# Side-chain replacements in a minibinder against an ArsR family regulator

The surface covered by this binder was mostly helical, a patch of leucines and isoleucines bordered by arginines and a lysine on one side and by acidic residues on another. It belonged to an ArsR family transcriptional regulator from Bacillota.

Target sequence: MGMQDTLRAIADPTRREILNLLKHSRLSAGEICNHFSISDAAVSRHLSVLKDADLIRDEREGKFIYYELNASVLEEIILWISELKGEDDYDQTT

Starting 66-residue minibinder: SEAEREAEADADAERLGLTEAMVDEMVRELKKDPKKKDKYKDELRVILKIVSRILGPERLAAAAAQ

Folding the sequences together gives this model.
């Protein structure tokens, strides 16, 4: 998993909305598709990008595959940005 | 507020023209030279707003407590 792939994935407004849906609960691909007017194939492609960026995980339960948010990756983004600013804050110690 | 942050993050992303190509270039530059964080301060701020919205208040409060 690379920070570049992760941040690239959240640049797209559709993928941001998919992640926003998943913050409340896990959802199946069909449930996610119901929130959008784009094709099921387009949603599946977005899910693949998010999964490859490690922003979501798939979890098999019975006959269905559910997607859930990988909150630790989002926290890694915050940490990465904080580390950039933290070096600056350290230099500005008063 | 949380609602204010949600509306503001998407509006800011549109205003900045946040795209995959721009994010790729920003990250590439920051990995090579972290001092360029000042060049990208607005983009980084918007990314934080986006991430904060998706994490939600409970997870965000836990991260901030560190």
């Amino acid at each position: 998993m690379g920070m570049q792939d992760t941040l690239r994935a959240i640049a797209d407004p559709t993928r941001r909305e998919i992640l926003n849906l998943l913050k409340h609960s896990r959802l199946s691909a069909g449930e996610i598709c119901n929130h959008f007017s784009i094709s099921d194939a387009a949603v599946s492609r977005h899910l693949s990008v998010l999964k490859d960026a490690d922003l979501i995980r798939d979890e098999r339960e019975g006959k269905f595959i559910y997607y859930e948010l990988n909150a630790s990756v989002l926290e890694e983004i915050i940490l990465w940005i904080s580390e950039l600013k933290g070096e600056d804050d350290y230099d500005q110690t008063t | 507020s949380e609602a204010e942050r949600e509306a503001e993050a998407d509006a800011d992303a549109e205003r900045l023209g946040l795209t995959e190509a721009m994010v790729d270039e920003m990250v590439r530059e920051l990995k090579k030279d972290p001092k360029k964080k000042d060049k990208y301060k607005d983009e980084l701020r918007v990314i934080l707003k986006i991430v904060s919205r998706i994490l939600g208040p409970e997870r965000l409060a836990a991260a901030a407590a560190q």

All structures, and all verdicts on whether binding rose, fell or held, were computed rather than measured. Each trial modified the best design so far, called the parent.

## Trial 1: V to H at position 27, K to I at position 37

The variant ranked about level with the parent and was set aside. H27 kept valine's contacts with target Q4, L7 and W80 and added M3. I37 still lay against target L84, K85 and D88, but could not supply lysine's hydrogen bond to the L84 backbone.

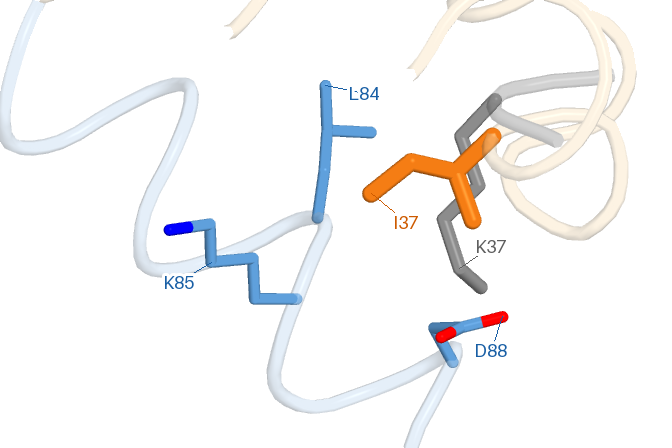
K to I at position 37, with the old side chain gray, the new one orange, and target L84, K85 and D88 blue. In every panel, a dashed line is a polar contact in that particular model; the text follows the consensus of the predictions, so the two can differ.

## Trial 2: I to V at position 54

This replacement was predicted to be neutral, and the parent stayed. Valine, one carbon smaller, retained target L19 and L69 but lost L74, suggesting that this last contact was dispensable.

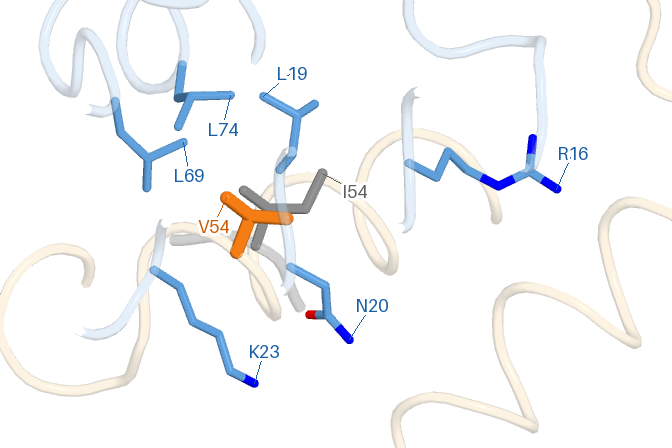
I to V at position 54, near target L19, L69 and L74.

## Trial 3: A to E at position 3, L to I at position 30

The ranking hardly moved, so neither replacement was kept. Position 3 had no lasting contact with the target in either form. I30 preserved the hydrophobic contact with target W80 and also reached L84.

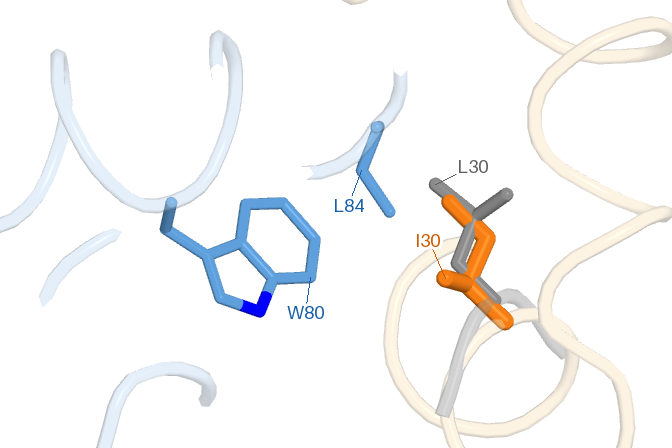
L to I at position 30, beside target W80 and L84.

## Trial 4: K to Y at position 37, D to R at position 38

The modelled interface improved, and this variant became the parent. Binder D38 had placed a negative charge near target D88, whereas R38 formed a salt bridge with it. Y37 gave up the hydrogen bond to the target backbone but stayed against L84, K85 and D88. Turning repulsion into attraction was a plausible cause, although neither replacement was tested alone.

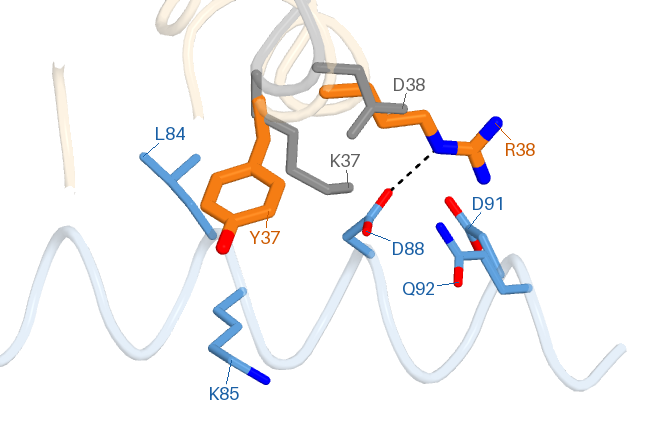
K to Y at position 37 and D to R at position 38, with target L84, K85 and D88.

## Trial 5: E to D at position 20, K to A at position 31

This pair ranked worse and was dropped. D20 still touched target R8 but lacked glutamate's salt bridge to R15, probably because aspartate is shorter. A31 lost only a glancing contact with target Q4, though its share in the outcome was not isolated.

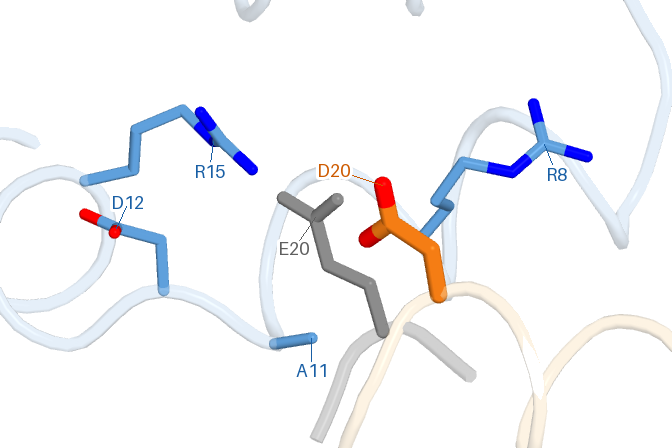
E to D at position 20, near target R8, D12 and R15.

## Trial 6: V to Y at position 51

Tyrosine was predicted to destabilize the complex greatly and was rejected. Valine had nestled among target L74, I77 and I78. Y51 kept these neighbours, reached target I10 and L55, and hydrogen-bonded to the T6 backbone, while binder R53 lost its hydrogen bond to target K23. Despite its added contacts, the ring may have been too bulky for the helix to sit well.

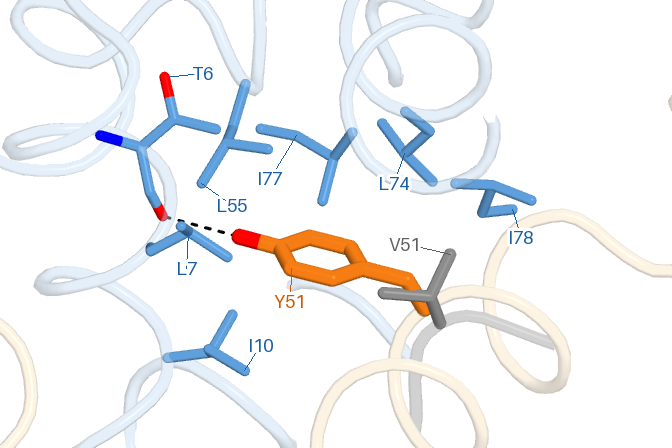
V to Y at position 51, among target T6, I10, L74, I77 and I78.

## Trial 7: L to F at position 48, L to A at position 60

Superior by the score, this variant became the parent. Binder L48 had touched target I78, and the broader F48 covered both I78 and I81. Position 60 only grazed target I78 before and after. Nearby, binder R59 gained a salt bridge to target E75, and binder A63 met target I78. The ring may have filled space while alanine let the fourth helix settle, but their effects could not be separated.

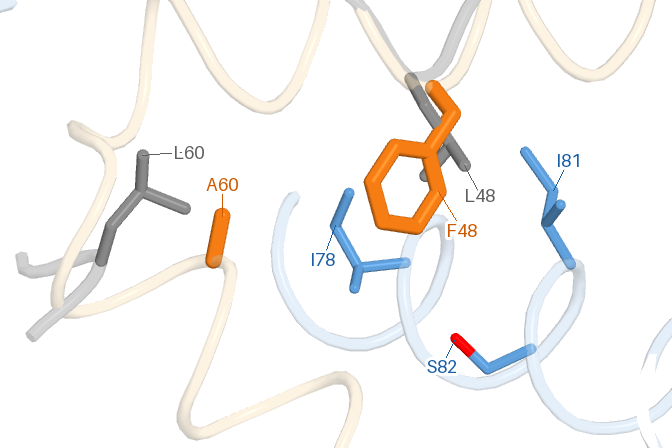
L to F at position 48 and L to A at position 60, with target I78, I81 and S82.

## Trial 8: E to Q at position 20, L to F at position 55

The modelled interface deteriorated sharply, and the parent stood. Uncharged Q20 lost the salt bridge to target R15. Binder L55 had rested on target A71, L74 and E75, whereas F55 shifted to the target's L55, L69, N70 and V73. Binder A63 also lost its contacts. The missing charge, the displaced packing or both could have been responsible.

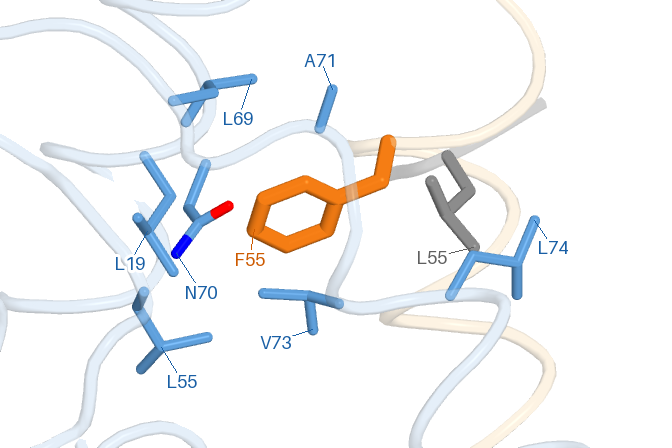
L to F at position 55, near target L69, N70, A71, V73 and L74.

## Trial 9: R to N at position 53

Asparagine ranked better and was carried forward. It preserved the backbone hydrogen bond with target K23 while removing a positive charge near target R16, so relief of repulsion was a likely explanation. Binder E2 also gained contacts with target K23 and H24.

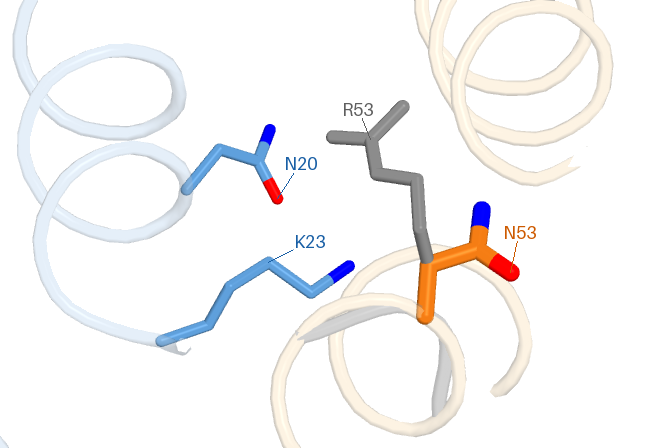
R to N at position 53, beside target N20 and K23.

## Trial 10: E to D at position 2, V to L at position 23

Together these were expected neither to help nor to hurt, and were not adopted. D2 kept the salt bridge to target K23 but lost the hydrogen bond to H24. Binder L23 stayed on target L7 and exchanged R8 for A11.

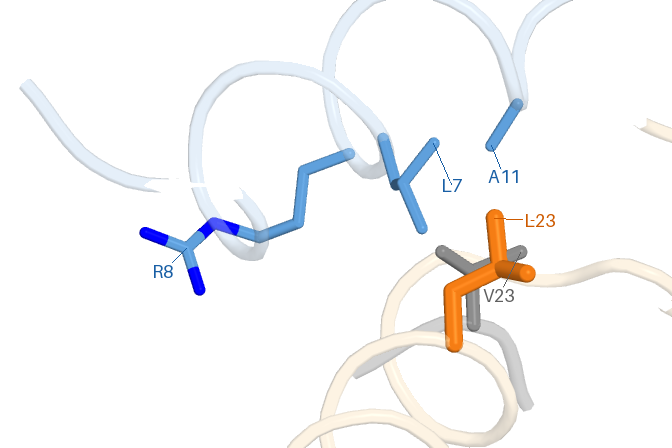
V to L at position 23, with target L7, R8 and A11.

## Trial 11: K to N at position 32

The variant was roughly equivalent by the score, leaving the parent in place. Neither side chain engaged the target steadily from this spot on the second helix.

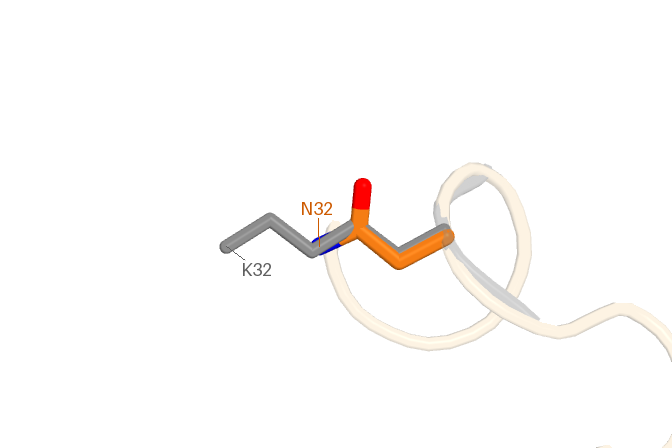
K to N at position 32, with no target residue close enough to draw.

## Trial 12: K to I at position 31, F to W at position 48

Predicted stability was essentially unchanged, and the parent remained. Position 31 traded faint contacts with target M1 and Q4 for one with W80. W48 covered target I78 and I81 and extended to S82, suggesting room for a larger ring.

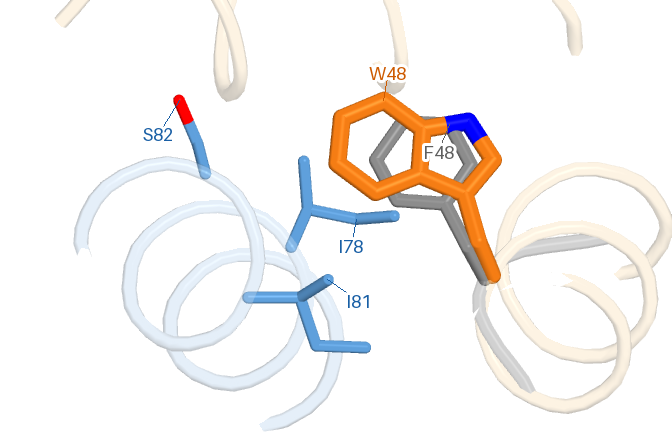
F to W at position 48, against target I78, I81 and S82.

## Trial 13: I to W at position 54

Tryptophan ranked alongside the parent and was not retained. Isoleucine had touched target L19 and L69. W54 left L69, kept L19, added target I10, R16 and L74, and hydrogen-bonded to N20. These contacts did not explain the lack of gain, but with valine also neutral, the site appeared tolerant of size.

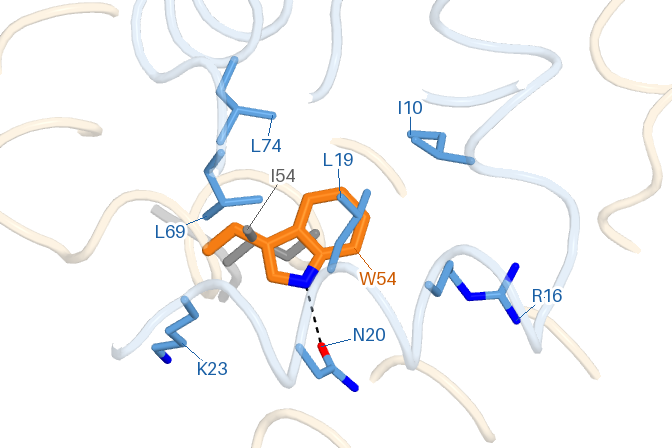
I to W at position 54, among target I10, R16, L19, N20 and L74.

## Trial 14: A to D at position 13, L to Y at position 44

The combination was expected to hurt substantially and was discarded. D13 lost alanine's marginal contact with target R16. Binder L44 had sat on target I81, but Y44 lay against W80 and L84 instead. Binder E2 also let go of target K23 and H24. A poorly fitting tyrosine or a disturbed first helix might have accounted for the decline.

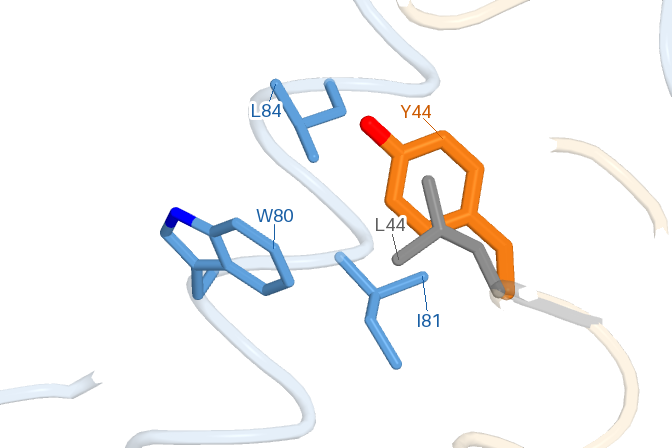
L to Y at position 44, near target W80, I81 and L84.

## Trial 15: D to F at position 24, K to S at position 31

The modelled interface was about as good as before, so the parent was kept. F24 lay against target Q4 and R8, perhaps compensating for the loss of aspartate's backbone hydrogen bond with Q4 and salt bridge to R8. S31 shed only faint contacts with target M1 and Q4.

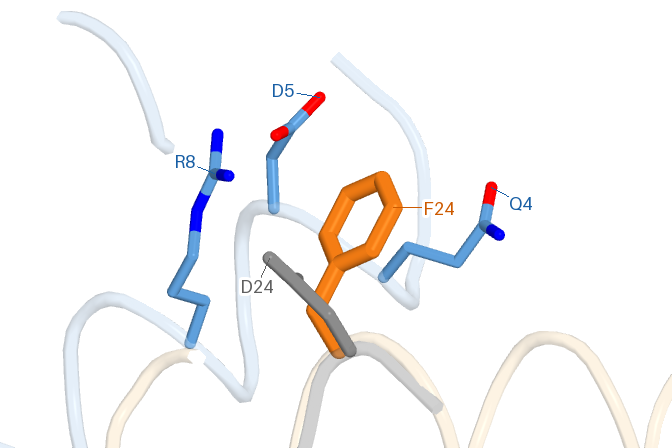
D to F at position 24, beside target Q4, D5 and R8.

## Trial 16: I to N at position 47, V to F at position 51

This variant was inferior by the score and was not kept. Binder I47 had touched target I81, while polar N47 met L7 instead. F51 retained valine's partners and reached target T6, L7 and I10. Crowding at position 51 would fit the tyrosine result, though placing an amide among hydrophobic residues may also have been costly.

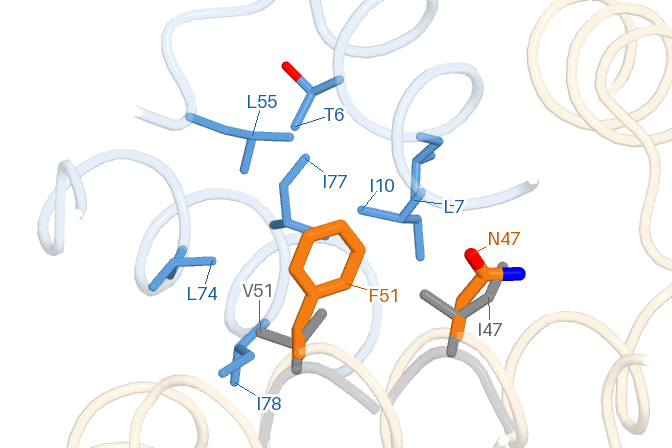
I to N at position 47 and V to F at position 51, with target L7, I10, L74, I77 and I78.

## The final design

The best design came from trial 9 and ranked far better than the start. It carried K to Y at position 37, D to R at position 38, L to F at position 48, R to N at position 53 and L to A at position 60.

Final sequence: SEAEREAEADADAERLGLTEAMVDEMVRELKKDPKKYRKYKDELRVIFKIVSNILGPERAAAAAAQ

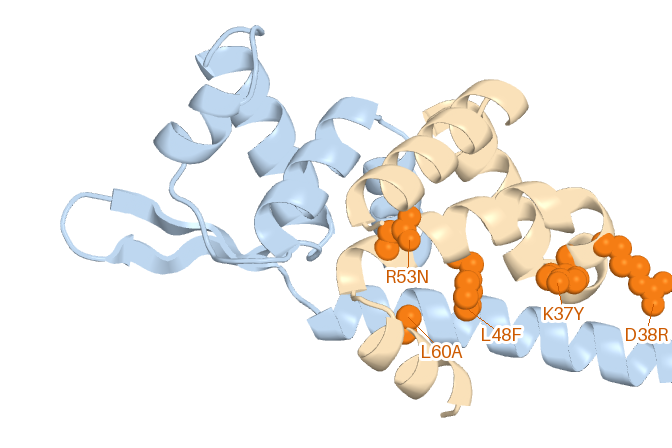
The final complex, with the target pale blue, the binder pale orange and side chains that differ from the start as orange spheres.

## What this target wants from a binder

The predictions favored a hydrophobic face on the binder's third helix, with L44, I47, V51 and L55 against the target stretch from A71 to I81, and an aromatic ring at position 48, introduced alongside a small residue at 60. Position 54 accepted hydrophobic side chains of varied size.

Around that face, they favored complementary charge: glutamate at 20 for target R15, arginine at 38 for target D88, and a neutral residue at 53 near target R16. Binder E2, E6, D10, D24 and R59 supplied further salt bridges.

Variants with aromatic rings at 44, 51 or 55, a polar residue at 47, aspartate at 13, or a shorter or uncharged residue at 20 all ranked lower. The predictions argued for avoiding these, although only tyrosine at 51 was tested on its own.